Side-chain recognition between a minibinder and cofilin

The target was cofilin from Eurotiomycetidae.

Target sequence: MSLASGVSIADECITAFNDFRMSGNKANKTKFIIFKIADNKKEVVIDEVSQEEDYEVFRSRLEAAKDSKGNPAPRYAVYDVEYDLGGGEGKRSKIVFISWVPSDTPTLWSMIYASTRENLKNALNIHTSIHADDKGDIEWKTVLAEASGGKAGK

Starting sequence of the 66-residue binder: SREERLRRLYERYERRARERGIDPSELERLYEVALAAVDASDDEDDFEELYEYLVDLFDEFLRRNQ

A model of the two together, with the target as the first chain:
């Protein structure tokens, strides 16, 4: 049995993600979930569940994340990326996992998020991911390219 | 150096794991993640906190797999 870091994943995270993945074509569906590792370093929990469709709002939420001391803090997120294929091929949707660990994150937190990341991805069964330490890594064009495999708007 | 301290810590636990017949792959993964985090930072206070956290994780790993 392989065991990652000592950080468990709260059941609420799995439940919320399953609801998110299954929401499909519903109006007012969830667009993103933000997760965090609790201050005690023992558990991944939900930070926010949102129906907000404007990606820039999501991006600003990640960039504004703070720890209990007011320092920039890392987060995980999943975002439902919708995009058009060119040539009348219609719309597609892809869930992207984002590991947001700003470069000024304290060393211990950076290690904890990096060591827990794969366990969370595996528990959610997500294979498309971005490891972001800079604002440019979470710009829409970057996230869109990763979600679409470079095929969006061609 | 911080990297030397991490390497010595990992080597000590890797040896103990192998002596007990435990696959050290997760120890190696955690060590590599810790090295990457240390390379990105110059803060010595952050290092000591990381080091103690890693000792606790390695101890728990050996305990769980004994």
């Amino acid at each position: 049995m392989s065991l990652a870091s000592g950080v468990s994943i709260a059941d609420e995270c799995i439940t919320a993600f399953n609801d998110f993945r299954m929401s499909g074509n519903k109006a007012n569906k969830t667009k993103f979930i933000i997760f965090k590792i609790a201050d005690n370093k023992k558990e991944v929990v939900i930070d926010e569940v949102s129906q907000e469709e404007d990606y820039e709002v999501f991006r600003s939420r990640l960039e504004a994340a703070k720890d209990s001391k007011g320092n920039p803090a890392p987060r995980y997120a999943v975002y439902d990326v919708e995009y058009d294929l060119g040539g009348g091929e219609g719309k597609r949707s892809k869930i992207v996992f984002i590991s947001w660990v700003p470069s000024d994150t304290p060393t211990l937190w950076s290690m904890i998020y990096a060591s827990t990341r794969e366990n969370l991805k595996n528990a959610l069964n997500i294979h498309t991911s971005i490891h972001a330490d800079d604002k440019g890594d979470i710009e829409w064009k970057t996230v869109l390219a990763e979600a679409s495999g470079g095929k969006a708007g061609k | 150096s911080r990297e030397e301290r991490l390497r010595r810590l990992y080597e000590r636990y890797e040896r103990r794991a192998r002596e007990r017949g435990i696959d050290p792959s997760e120890l190696e993964r955690l060590y590599e993640v810790a090295l990457a985090a240390v390379d990105a930072s110059d803060d010595e206070d952050d290092f000591e906190e990381l080091y103690e956290y890693l000792v606790d994780l390695f101890d728990e790993f050996l305990r769980r797999n004994q």

All structures and binding effects described here were computed, and none has been tested by experiment.

The E26P + L57A design looked like a large improvement in predicted binding. In binder helix 2, E26 had rested against target L3, whereas proline packed on S2 and A4. In helix 3, shortening L57 to alanine left it only grazing target A4 and S5. Binder R29 exchanged its hydrogen bond to the S115 backbone for one to the S2 backbone and met M1, while L30 gained S5 and D46 lost its bond to the T107 backbone. A better fit to the target's N-terminal loop may explain the gain, though neither edit was tested alone. This design became the parent sequence.

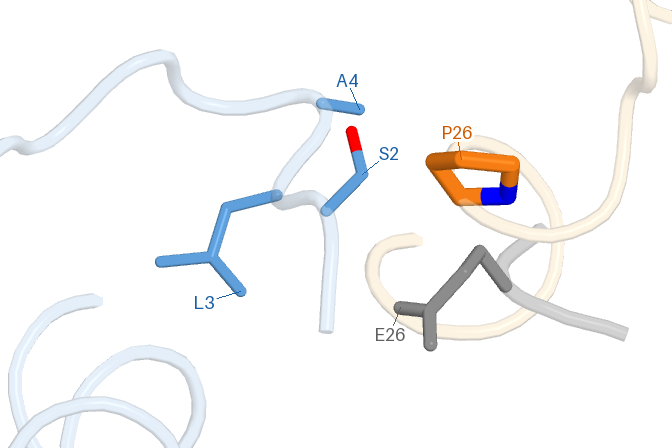
E26P beside target S2, L3 and A4, with the old side chain gray, the new one orange and target residues blue. These views use one predicted model apiece and draw its polar contacts as dashes; the text follows the consensus of the predictions, so the two can differ.

The D46Q + A57I design was predicted to engage cofilin about as strongly as the parent sequence. Glutamine in helix 3 kept the aspartate's hydrogen bonding to target T107, added a bond to its backbone and packed on P106. Isoleucine reached A4 and S5, but binder S41 lost contact with T107 and R64 lost its bond to the L3 backbone. Gains and losses may have canceled, and neither edit was kept.

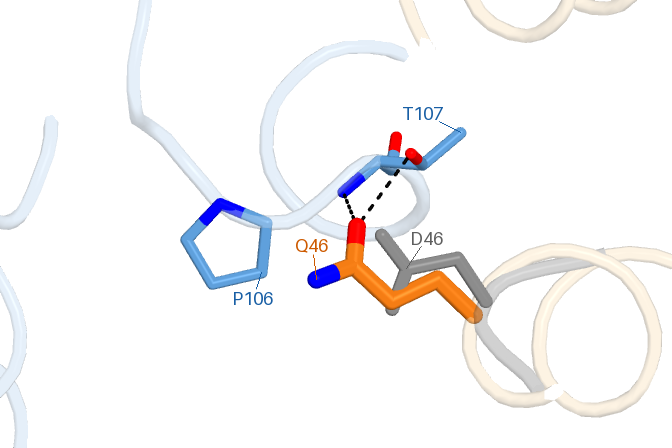
D46Q with target P106 and T107.

For A34V + L50M, the predicted outcome was a large loss of affinity. Binder A34 and L50 had packed on target M111 from helices 2 and 3, respectively, and the variant gave no reliable bound structure. A branched valine or a longer methionine could have crowded this shared site, but their effects could not be separated.

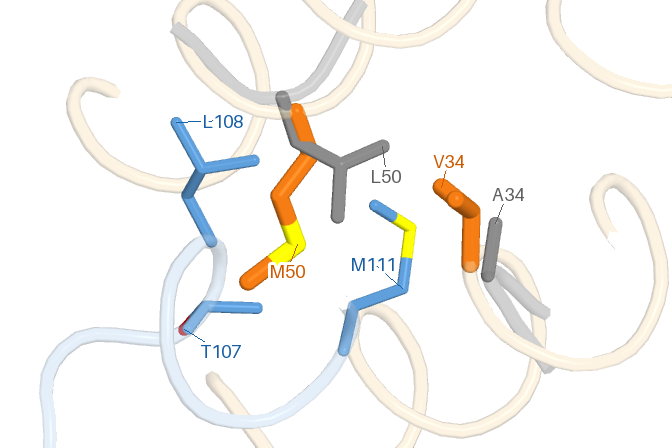
L50M and A34V laid onto the earlier design's pose, with target T107, L108 and M111.

The F61Y design looked like a step backward in the model. Tyrosine in helix 3 packed on target A4 just as phenylalanine had. However, binder R64 lost its hydrogen bonds to the L3 and A4 backbone, and P26 moved from S2 to L3 and formed a backbone bond with A4. The added hydroxyl apparently favored a poorer arrangement of the target's loop.

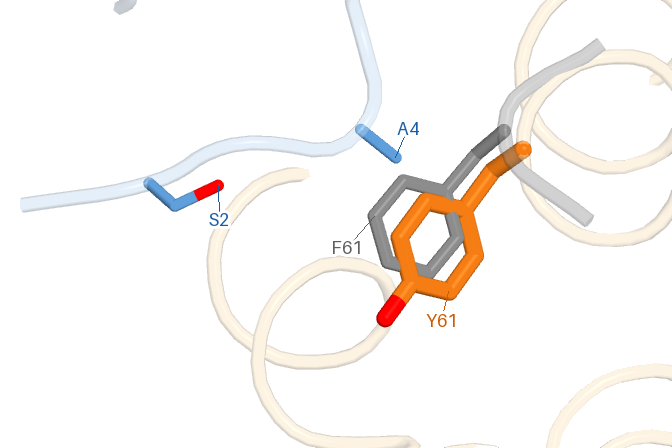
F61Y with target S2 and A4.

The V33S + A34M design was expected to bind far less strongly than the parent sequence, and its complex could not be modeled with confidence. Binder V33 had covered target M111, A114 and S115, with A34 also against M111. Serine offered less nonpolar surface, while methionine demanded much more room than alanine. Either change could have spoiled the fit against the target helix.

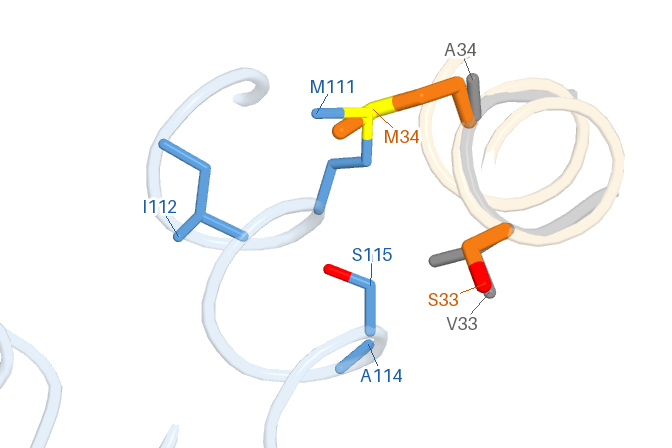
V33S and A34M laid onto the earlier design's pose, with target M111, I112, A114 and S115.

With D46L, the calculation gave a large drop in affinity and no dependable binding mode. Binder D46 had both packed on target T107 and hydrogen-bonded to it. Leucine is similar in size, but its side chain cannot form such bonds. Together with the earlier tolerance of glutamine alongside A57I, this suggested a need for polarity rather than strictly for charge.

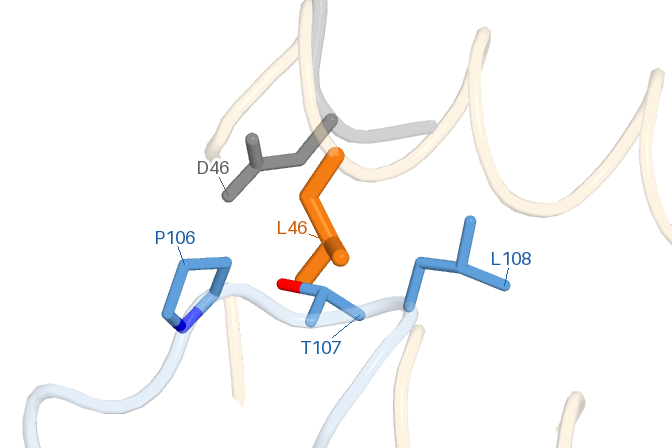
D46L laid onto the earlier design's pose, with target P106, T107 and L108.

The E49D + L54Q design appeared to be a major setback for predicted binding. Both positions lay in binder helix 3. E49 had packed on target L108, which the shorter aspartate scarcely reached. Glutamine retained the contact of L54 with M111 but set a polar amide against a hydrophobic side chain. Binder R64 also lost its bonds to the target backbone. Either edit could have been responsible.

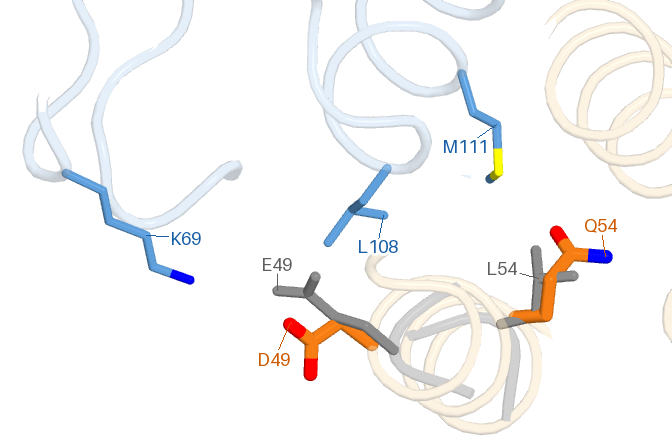
E49D and L54Q with target K69, L108 and M111.

The A57Y design engaged the target far more weakly than the parent sequence in the model. Where alanine had made only slight contact, tyrosine packed on target A4, S5 and G6 and hydrogen-bonded to the A4 backbone. Yet binder P26 lost S2 and A4, and R29 lost M1. The ring seemed to gain its contacts by displacing the loop from helix 2.

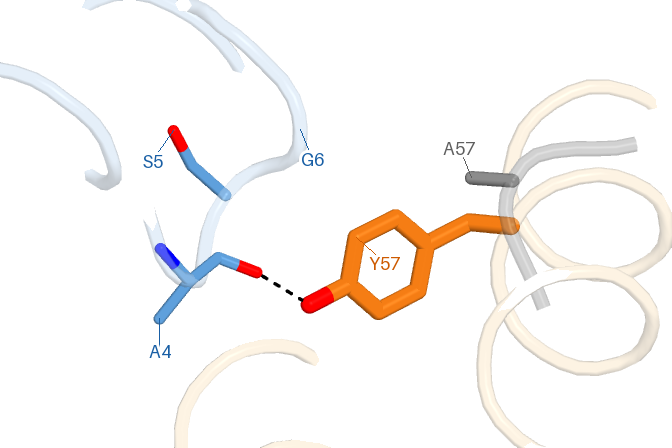
A57Y with target A4, S5 and G6.

For F61K + R64Q, the prediction was a steep loss of affinity, with no trustworthy complex. These helix 3 residues had held the same stretch of target loop, F61 by packing on A4 and R64 by bonding to the L3 and A4 backbone. Lysine lacks the flat nonpolar face of phenylalanine, and glutamine is shorter than arginine, so both forms of support may have suffered.

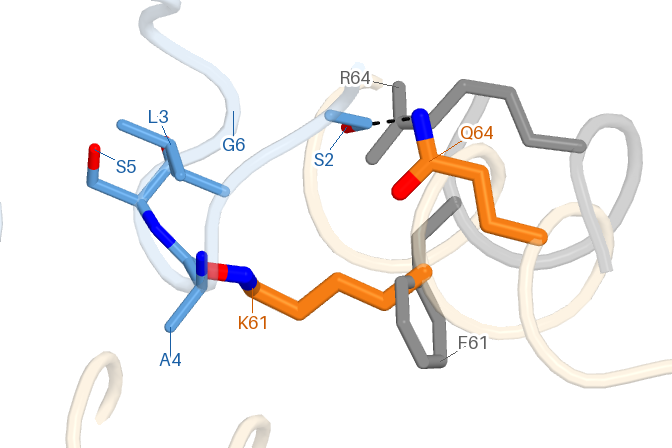
F61K and R64Q with target S2, L3, A4, S5 and G6.

The L27Y design looked much worse in its computed binding. Leucine in helix 2 had only brushed target A4, and tyrosine made no consistent contact with cofilin. Binder P26 lost S2, R29 lost M1 and R64 lost its bond to L3. The damage therefore seemed indirect, perhaps because the ring disturbed the binder's packing beside the loop.

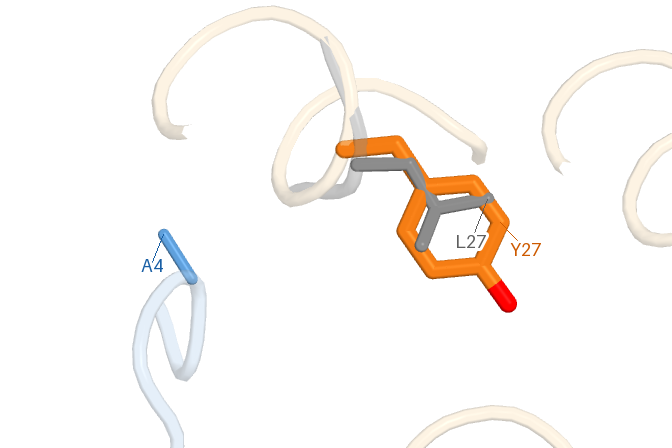
L27Y with target A4.

The R64M design was predicted to hold cofilin much less tightly than the parent sequence. Arginine had donated hydrogen bonds to the backbone of target L3 and A4, whereas methionine, which has no side-chain donor, found no stable contact. Binder P26 shifted from S2 to L3, and L30 lost M111. This single edit supported a role for arginine in positioning the loop.

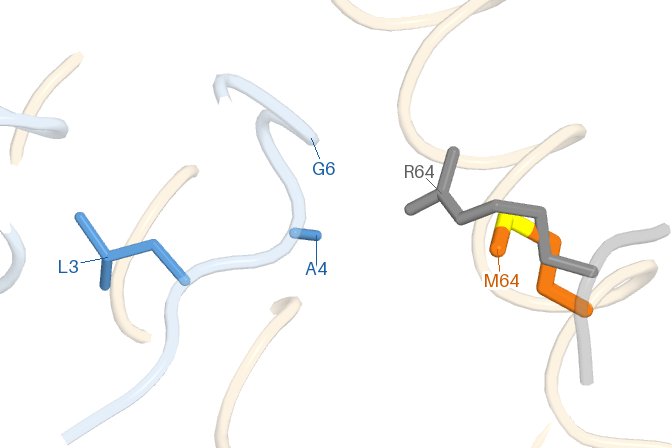
R64M with target L3, A4 and G6.

With A57W, the expected result was a large loss of affinity. Alanine had sat at the edge of target A4 and S5, and tryptophan yielded no credible bound arrangement. As with tyrosine, the likely explanation was a space too narrow for an aromatic ring, although it had accepted leucine and isoleucine in earlier designs.

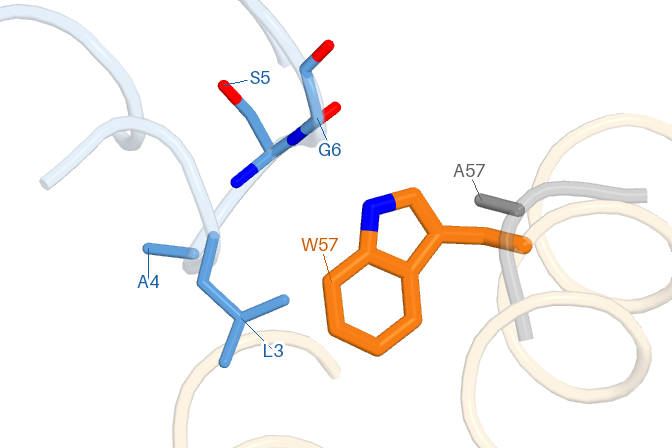
A57W with target L3, A4, S5 and G6.

The L54I design looked like a long step backward in predicted binding. Isoleucine still packed on target M111, but binder A34 lost that residue, P26 moved from S2 to L3, and R64 lost its bond to L3. The retained contact did not explain so large an effect. Branching closer to the backbone may have altered how the binder's helices fitted together.

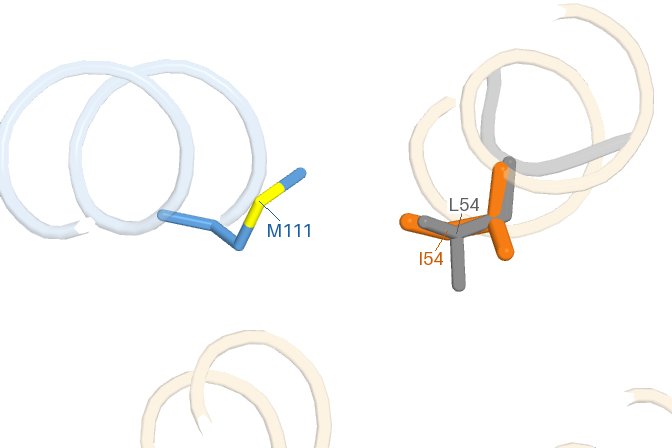
L54I with target M111.

The A37V design was predicted to engage cofilin far more strongly than the parent sequence. Alanine in helix 2 had touched only target M111, whereas valine packed on T107, S110 and M111. Its extra methyl groups probably filled spare room along the target helix, outweighing the loss of binder S41's packing and hydrogen bond with T107. This design became the parent sequence, carrying E26P and L57A forward.

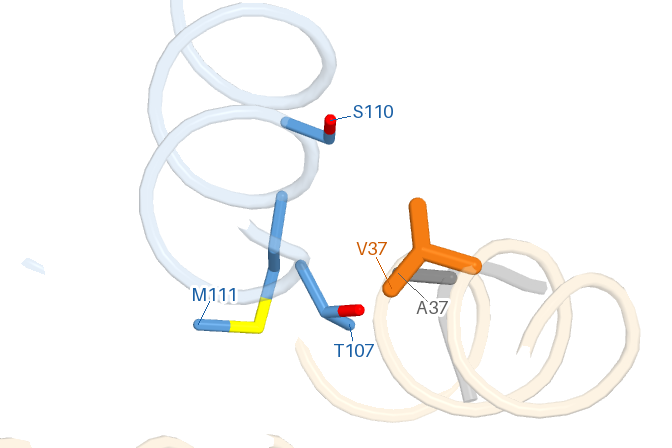
A37V with target T107, S110 and M111.

For L27Y on this new parent sequence, the computed outcome was a large loss of affinity. Binder L27 had again only skimmed target A4, and this time the tyrosine variant could not be placed reliably. Better packing at position 37 evidently did not compensate for the ring.

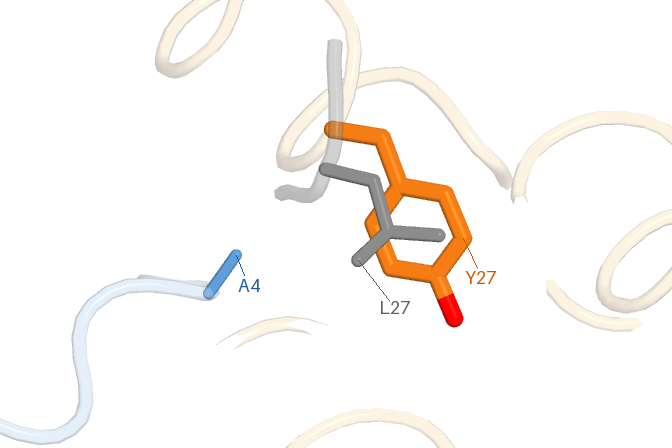
L27Y with target A4.

The V33T + D46Q design came out as a large setback in the model, and the binder shifted on the target. Threonine, which replaces a methyl group of valine with a hydroxyl, kept target M111 but lost S115. Glutamine gave up the aspartate's hydrogen bonds to T107 and packed on L108 instead. Binder V37 also lost S110, L30 lost S5, and P26 moved from S2 to L3. The earlier tolerance of D46Q cast suspicion on V33T, but the different background prevented a firm assignment.

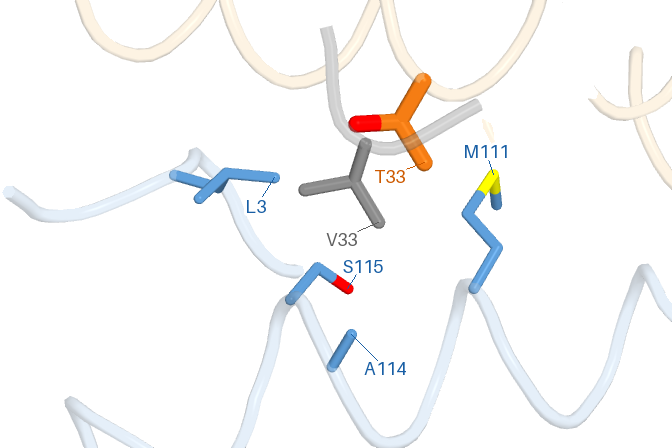
V33T with target L3, M111, A114 and S115.

The best design overall was E26P + A37V + L57A, with a confidently modeled interface and predicted binding far better than that of the starting sequence.

Final sequence: SREERLRRLYERYERRARERGIDPSPLERLYEVALAVVDASDDEDDFEELYEYLVDAFDEFLRRNQ

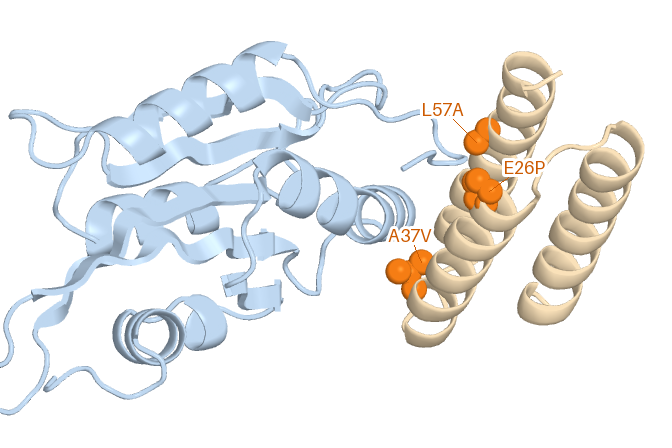
The final complex, with the target pale blue, the binder pale orange and side chains that differ from the start as orange spheres.

Taken together, the predictions favored a binder that held both the target helix around M111 and the N-terminal loop. At the helix, they favored closely fitted nonpolar side chains, with binder L30, V33, V37, L50 and L54 around M111 and a small alanine at position 34. Binder Y53 covered target K41, L108, M111 and I112, E49 reached L108, and the polar D46 bonded to T107. At the loop, they favored binder P26 against S2 and A4, R29 and R64 as hydrogen-bond donors to the backbone, F61 against A4, and a nonaromatic residue such as alanine at position 57.

The predictions disfavored tyrosine at binder positions 27, 57 and 61, tryptophan at 57, isoleucine at 54 and nonpolar replacements for D46 or R64. Polar residues at 33 or 54 and larger ones at 34 or 50 also fared poorly, though only in paired edits. Added bulk was rewarded at position 37, where it extended packing along the target helix, while designs that loosened the hold of P26 or R64 on the loop generally lost predicted affinity.